# Designing a minibinder against a glycosyltransferase family 28 domain

The surface covered by the binder was a largely helical patch on a glycosyltransferase family 28 C-terminal domain protein from Bacillota. It combined exposed hydrophobic side chains on the target's last helix with polar and charged groups on neighbouring helices and loops.

Target sequence: MIMVISGSQKFQFDRLLKYIDELIEERIIKTEVRAQTGYSTYMPKGYQFKNFFEREELNNLISEAEIIISHGGTGAIVNSLKQGKKVIGIPRQAKFGEHVDDHQEQIIGNFEESQFISAAHNKEELKQALLTIDKKCFDPFISNNDIFLIQLKKYIS

Starting binder, with 91 residues in four helices: SYLTEDEIFFIKLREIMLEQVEKIKAKGLSEEEEGREIARLIFALYRAIQENPNPIFAFLPKDRIKEIHEEAARKRDVELLIKRLKDLYFQ

The predicted pose of the binder on its target:
């Protein structure tokens, strides 16, 4: 199963959802797809979707997925990586009315540079990422939240 | 409902920072001196982020982290700081 996470921002990401339908029609995506569509207005034709999943349901879908296709929100990417998932990040872009600015391009670039995810900026790049993701090796993702909080206390004491 | 590890992180971060604000307020400083101490606290978090890699902050745009700290420091507002960092993380 592939899980698509478009984000919960009050902006459409119809472009991503359309790419997924096109790649299903082209037989590039041959597995089941589930999607959280958020505030997007495009109605997927070839896959099941819901605007917003409850937190537990969303985490269960991520746990069941083999591949996550995610927008460039750090929280969504990190949550998927902490569950050991292979992630393809596709950034929302301001020129398409998908966000107020292009900060997600910076976020996805940082994750890709660190070898944690594959990045895709358009349909062709998404296709190529999907065709190669099974053989791609990513660096392990390790949380240090508690360690950071301990270190912070030293800075502010 | 369940809170994620990262949502719990922001709750703990807020608690740590607000505890320090209460200690500063307990010092009986003038309004101006208290404000400077709160701004120093805000920039201590900024320095901690720069010097201690953490997956929550390491992939966020560095200019946005700086801007958020600068705004919060000007406003002497630790709650705003935490809210803006959390919003940036979950956008």
């Amino acid at each position: 199963m592939i899980m698509v996470i478009s984000g919960s921002q009050k902006f459409q990401f119809d472009r991503l959802l359309k790419y997924i339908d096109e790649l299903i029609e082209e037989r590039i995506i041959k597995t089941e797809v589930r999607a959280q569509t958020g505030y997007s207005t495009y109605m997927p034709k070839g896959y099941q979707f819901k605007n917003f999943f409850e937190r537990e349901e969303l985490n269960n879908l991520i746990s069941e997925a083999e591949i996550i296709i995610s927008h460039g929100g750090t929280g969504a990417i990190v949550n998927s990586l902490k569950q050991g998932k292979k992630v393809i990040g596709i950034p929302r872009q301001a020129k398409f009315g998908e966000h107020v600015d292009d900060h997600q391009e910076q976020i996805i670039g940082n994750f890709e540079e660190s070898q944690f995810i594959s990045a895709a900026h358009n349909k062709e790049e998404l296709k190529q990422a999907l065709l190669t993701i099974d053989k791609k090796c990513f660096d392990p993702f390790i949380s240090n939240n508690d360690i950071f909080l301990i270190q912070l206390k030293k800075y502010i004491s | 409902s369940y809170l994620t590890e990262d949502e719990i992180f922001f709750i703990k971060l807020r608690e740590i920072m607000l505890e320090q604000v209460e200690k500063i307020k307990a010092k009986g400083l003038s309004e101006e001196e208290e404000g400077r101490e709160i701004a120093r606290l805000i920039f201590a978090l900024y320095r901690a982020i720069q010097e201690n890699p953490n997956p929550i902050f390491a992939f966020l745009p560095k200019d946005r982290i700086k801007e958020i700290h600068e705004e919060a420091a000007r406003k002497r507002d630790v709650e705003l700081l935490i809210k803006r960092l959390k919003d940036l993380y979950f956008q």

All structures were computed, and effects on binding were estimated from those models rather than measured. Each round altered the parent sequence, meaning the best design so far, and was compared with it.

## Round 1: Position 58

On a quick pass, aspartate in place of the binder's Ala58 was predicted to leave binding about the same. This loop alanine had only grazed target Asn110, and the aspartate found no steady partner, so its charge presumably had little to act on. New contacts elsewhere, with target Asn145 and Gln104, brought no clear benefit. The parent sequence stayed as it was.

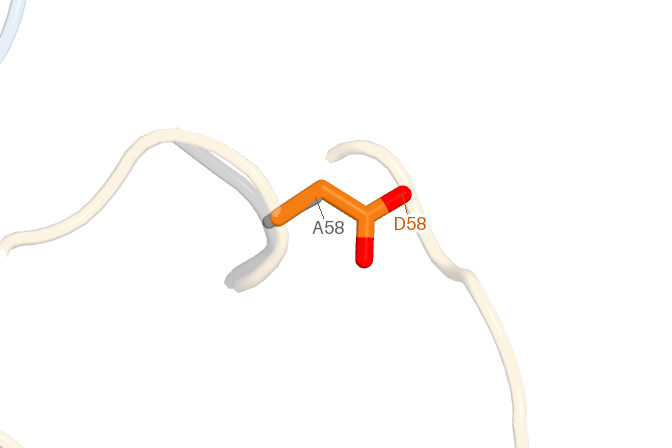
Aspartate in place of Ala58, with the old side chain gray and the new one orange; target residues, blue in these close-ups, are too distant to be drawn here. Throughout, dashed lines are the polar contacts of just the one model drawn; the text follows the consensus of the predictions, so the two can differ.

## Round 2: Positions 43 and 58

Swapped into the parent sequence, methionine in place of Phe43 and aspartate in place of Ala58 did not appreciably alter predicted binding. Neither side chain at position 43, in the binder's second helix, made steady contact with the target, and Asp58 again had no partner. Both positions seemed peripheral to recognition, and the changes were dropped.

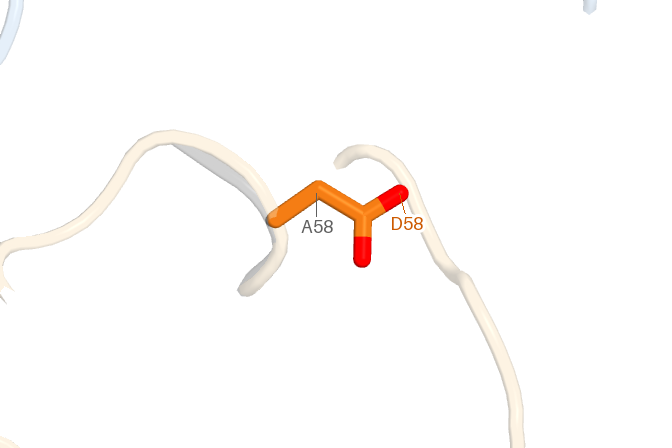
Aspartate in place of Ala58, with no target residue near enough to be drawn.

## Round 3: Positions 60 and 88

With valine in place of Leu60 and arginine in place of Leu88, the target was expected to be bound less well than by the parent sequence. The shorter loop valine still touched target Thr74. Arg88, in the fourth helix, reached target His103, whereas the leucine had made no steady contact.

Elsewhere, despite a few gains, binder Lys12 lost its salt bridge to target Asp146, and binder Phe59 lost its backbone hydrogen bond to target Asn110. These losses may have outweighed the new contacts, but neither change could be singled out. Both were discarded.

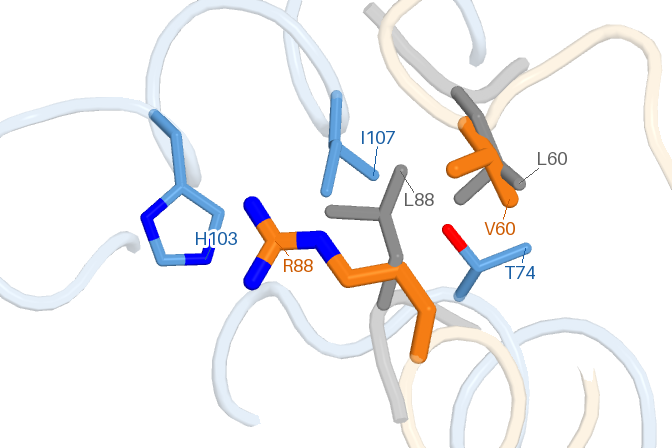
Valine in place of Leu60 and arginine in place of Leu88, with target Thr74, His103 and Ile107.

## Round 4: Positions 49 and 51

At first look, asparagine in place of Ile49 and aspartate in place of Glu51 seemed neutral for predicted binding. Both lay in the second helix. Asn49 rested against target Phe148 as the isoleucine had, despite being polar. The shorter Asp51 gave up the glutamate's hydrogen bond and most of its contact with target Tyr155, suggesting that this link was dispensable. The parent sequence was retained.

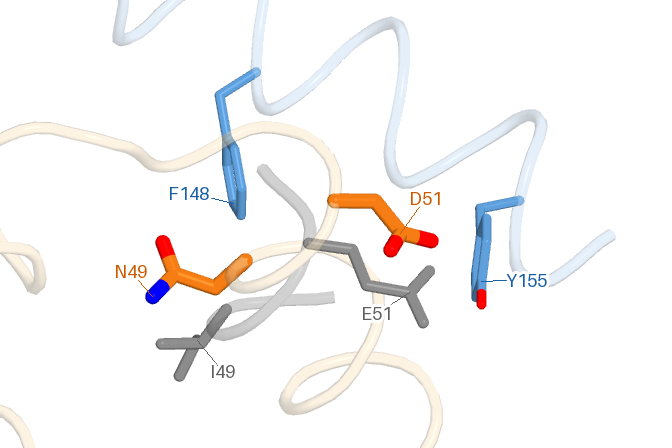
Asparagine in place of Ile49 and aspartate in place of Glu51, with target Phe148 and Tyr155.

## Round 5: Positions 5 and 47

Introduced together, leucine in place of Glu5 and methionine in place of Arg47 impaired predicted binding. Glu5, in the first helix, had formed a salt bridge with target Lys82 and a hydrogen bond with target Ser143. A leucine side chain can make neither, and this one merely brushed target Asn145. Met47, in the second helix, preserved the arginine's contact with target Tyr155. Losing the acid was therefore the likelier cause, though it was not tested alone. The pair was rejected.

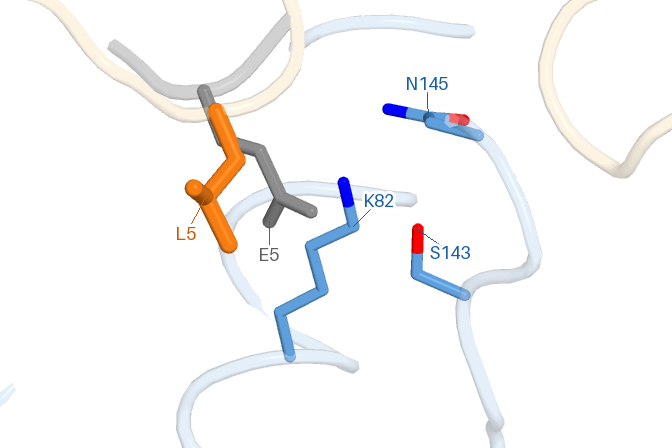
Leucine in place of Glu5, with target Lys82, Ser143 and Asn145.

## Round 6: Positions 45 and 48

With alanine in place of Leu45 and leucine in place of Ala48, the target was predicted to be held about as well as before. Leu45 had lain against target Phe148 and Leu152, and the alanine kept only a faint contact with Leu152. One helical turn away, Leu48 extended the alanine's contact with target Tyr155 to include Phe148, Gln151 and Leu152. Hydrophobic bulk added at one position plausibly made up for bulk removed at the other. Neither change was kept.

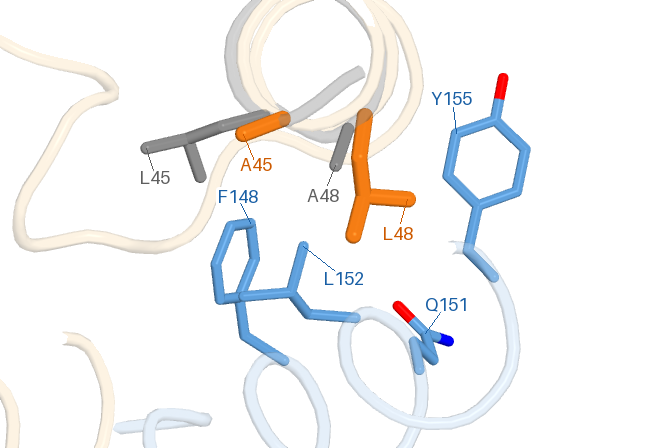
Alanine in place of Leu45 and leucine in place of Ala48, with target Phe148, Gln151, Leu152 and Tyr155.

## Round 7: Positions 44 and 91

A quick assessment of leucine in place of Ala44 and histidine in place of Gln91 predicted little effect on binding. In the second helix, Ala44 had just reached target Tyr155 and Ile156, while the larger leucine settled against Ile156. At the binder's C-terminus, histidine kept the hydrogen bond to target Gln9, understandably, since that bond used the backbone. The parent sequence stood.

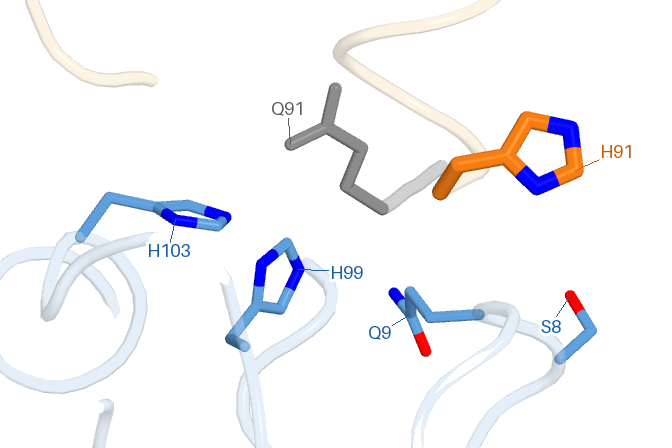
Histidine in place of Gln91, with target Ser8, Gln9, His99 and His103.

## Round 8: Positions 2 and 51

Placed in the parent sequence, glutamate in place of Tyr2 and leucine in place of Glu51 left modelled binding essentially unchanged. Tyr2, in the N-terminal loop, had skimmed target Arg55 and Glu56. The glutamate only skimmed Arg55, forming no salt bridge despite its complementary charge. Leu51 lost the hydrogen bond to target Tyr155, again suggesting that the bond mattered little. These changes were set aside.

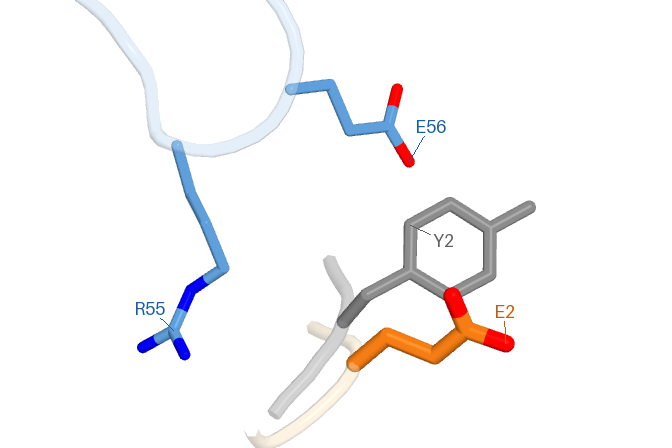
Glutamate in place of Tyr2, with target Arg55 and Glu56.

## Round 9: Position 53

With histidine in place of Pro53, the target was expected to be bound about as well as by the parent sequence. The proline's backbone had hydrogen-bonded to target Asn144, which the histidine scarcely reached. New contacts from binder Glu5 to target Lys82 and from binder Ala48 to target Phe148 may have offset that loss. The proline stayed in the loop.

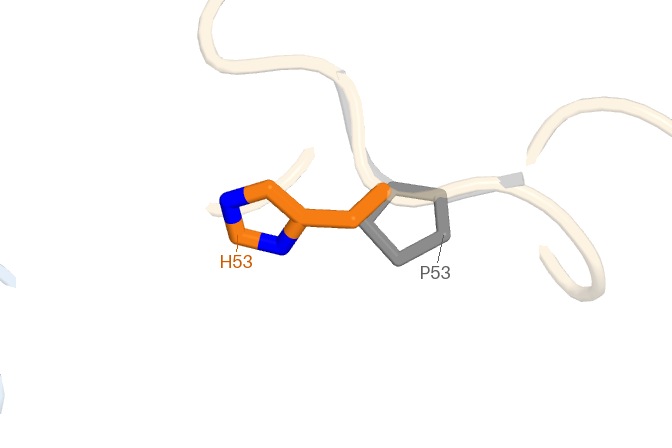
Histidine in place of Pro53, with no target residue close enough to be shown.

## Round 10: Positions 5 and 51

On a quick pass, aspartate in place of both Glu5 and Glu51 appeared neutral for predicted binding. Asp5 kept the salt bridge to target Lys82 and the hydrogen bond to Ser143, and added a hydrogen bond to Asn145. Read alongside round 5, this suggested that an acidic group mattered more here than side-chain length. Asp51 held its bond to target Tyr155 this time. The parent sequence was unchanged.

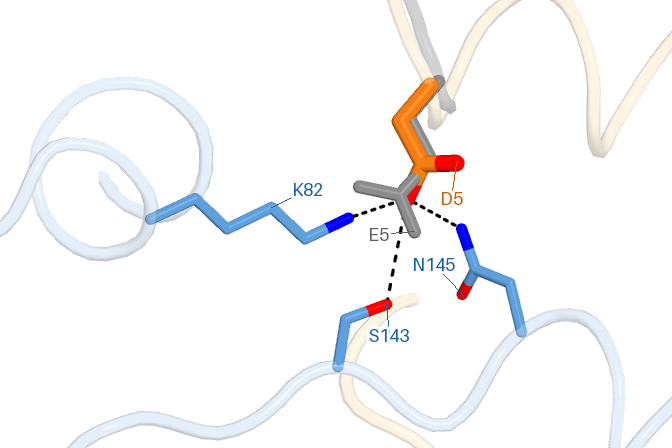
Aspartate in place of Glu5, with target Lys82, Ser143 and Asn145.

## Round 11: Positions 13 and 17

Swapped into the first helix, tyrosine in place of Leu13 and valine in place of Met17 made no clear difference to predicted binding. The leucine had touched target Leu149, while the tyrosine also spanned Phe148 and Leu152. Val17 lost the methionine's slight contact with Leu152. Meanwhile, binder Leu45 and Ile49 lost contact with Phe148, so the ring seemed largely to take over surface that was already covered. Neither change was carried forward.

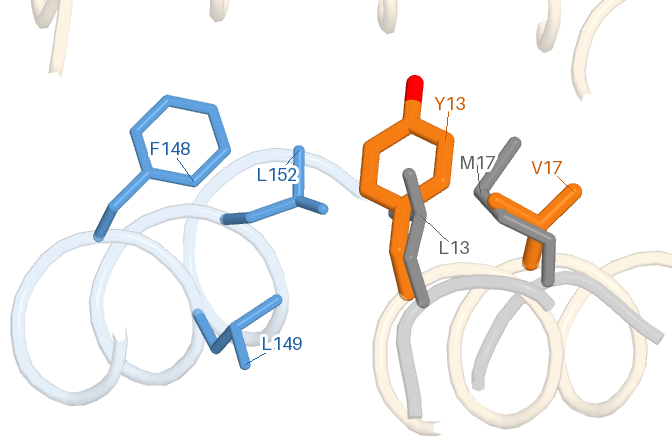
Tyrosine in place of Leu13 and valine in place of Met17, with target Phe148, Leu149 and Leu152.

## Round 12: Positions 6 and 45

With asparagine in place of Asp6 and isoleucine in place of Leu45, the target was predicted to be bound more weakly. Asn6, in the first helix, still hydrogen-bonded to target Asn145, but the salt bridge to target Lys82 became a neutral hydrogen bond. Ile45 touched target Ile156 instead of Phe148 and Leu152.

Either change could have been costly. As in round 5, an acid facing Lys82 had been removed, and unlike in round 6, no larger neighbour made up for the contacts lost at position 45. Both were discarded.

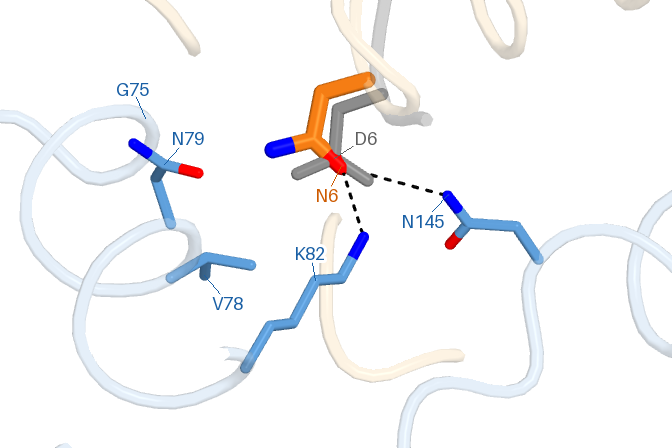
Asparagine in place of Asp6, with target Gly75, Val78, Asn79, Lys82 and Asn145.

## Round 13: Positions 58 and 88

At first look, aspartate in place of Ala58 and phenylalanine in place of Leu88 seemed to help predicted binding. Asp58 again had no steady partner and had been neutral alone, which pointed to Phe88. Its ring lay against target His103, which the leucine had not engaged. Arginine had also reached His103, in a design that fared worse, so the advantage may have come from aromatic packing rather than reach alone. Both changes entered the parent sequence.

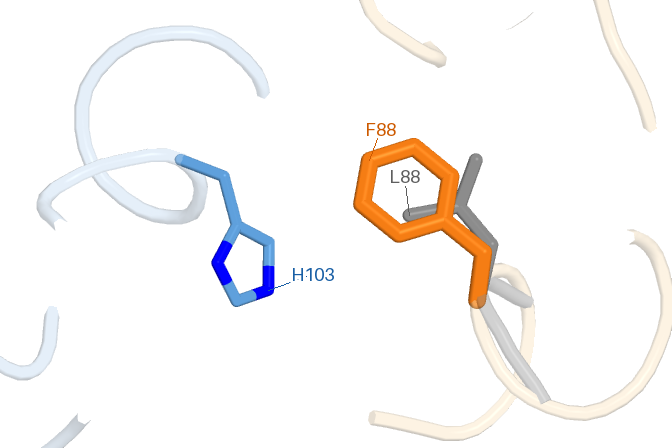
Phenylalanine in place of Leu88, with target His103.

## Round 14: Positions 7 and 54

Added to the new parent sequence, aspartate in place of Glu7 and valine in place of Asn54 strengthened predicted binding. Asp7, in the first helix, preserved the salt bridge to target Arg55, and nearby binder Tyr2 now sat more closely against target Arg55 and Glu56. In the loop, Asn54 had hydrogen-bonded to target Asn144 and Asn145 and touched Phe148. Valine gave up those bonds and nestled against Asn144 and Phe148.

A nonpolar side chain is cheaper to remove from water and may have suited that aromatic neighbour, but the credit could not be divided between the changes. Both were carried forward.

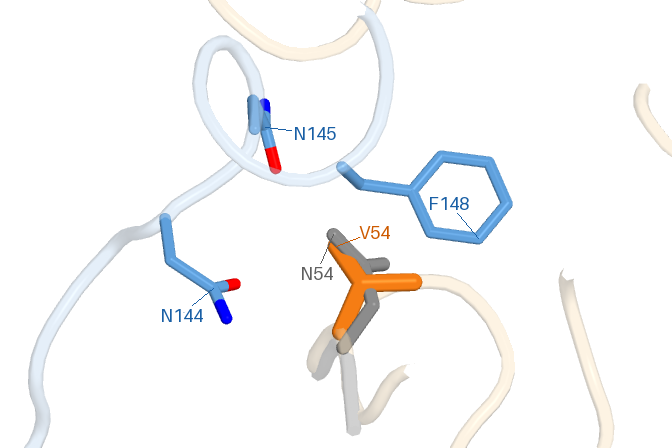
Valine in place of Asn54, with target Asn144, Asn145 and Phe148.

## Round 15: Position 60

With glutamine in place of Leu60, the target was expected to be bound better than by the parent sequence. Like leucine and valine, glutamine rested against target Thr74, but it also formed a hydrogen bond there. Its amide plausibly complemented the threonine's hydroxyl in a way that neither hydrocarbon could. The change was kept.

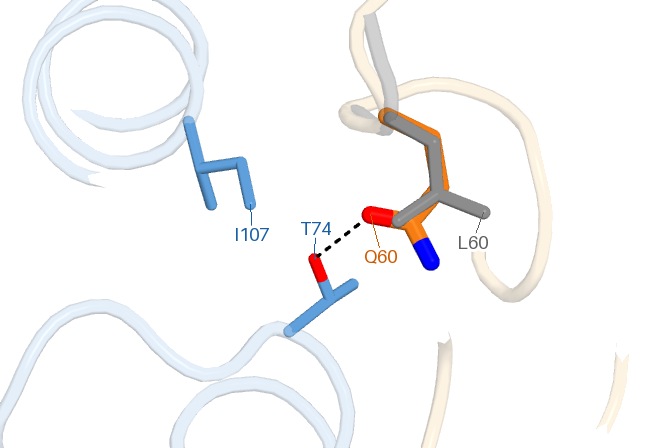
Glutamine in place of Leu60, with target Thr74 and Ile107.

## The resulting design

The best design carried Asp7, Val54, Asp58, Gln60 and Phe88. Its predicted binding was far better than that of the starting binder, and its interface was modelled with confidence.

Final sequence: SYLTEDDIFFIKLREIMLEQVEKIKAKGLSEEEEGREIARLIFALYRAIQENPVPIFDFQPKDRIKEIHEEAARKRDVELLIKRLKDFYFQ

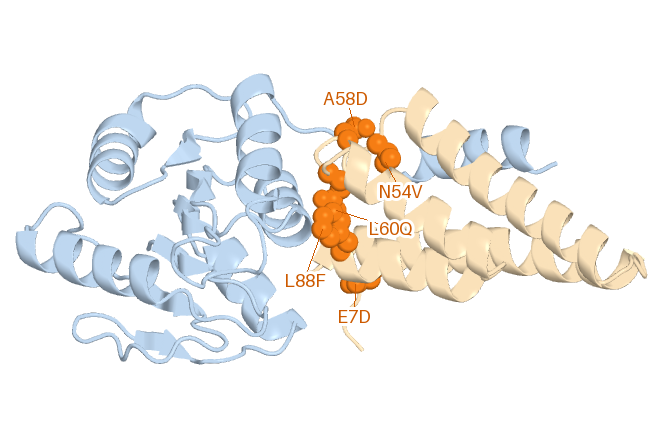
The whole final complex, with the target pale blue, the binder pale orange and the side chains that differ from the start as orange spheres.

## What this target wanted from a binder

The predictions favored hydrophobic cover for target Phe148, Leu149, Leu152, Tyr155 and Ile156, supplied chiefly by binder Phe9, Leu13, Ile16, Leu41, Leu45, Ala48, Ile49 and Phe57. Binder Phe59, never varied, covered a second patch at target Phe111, Phe116 and Phe141. Redistributing bulk over the first patch brought no clear gain.

Around these patches, the models favored acids at binder positions 5 and 6 facing target Lys82, a hydrogen-bonding glutamine at 60 beside Thr74, and an aromatic ring at 88 against His103. Valine at 54 beside Phe148 and aspartate at 7 facing Arg55 were favored as a pair. Binder positions 43, 51, 53 and 58 tolerated the changes tried.

The changes to avoid were removing either acid near Lys82, disturbing Leu45 without compensation, and combining Val60 with Arg88, although each of these predictions came from a round with paired changes.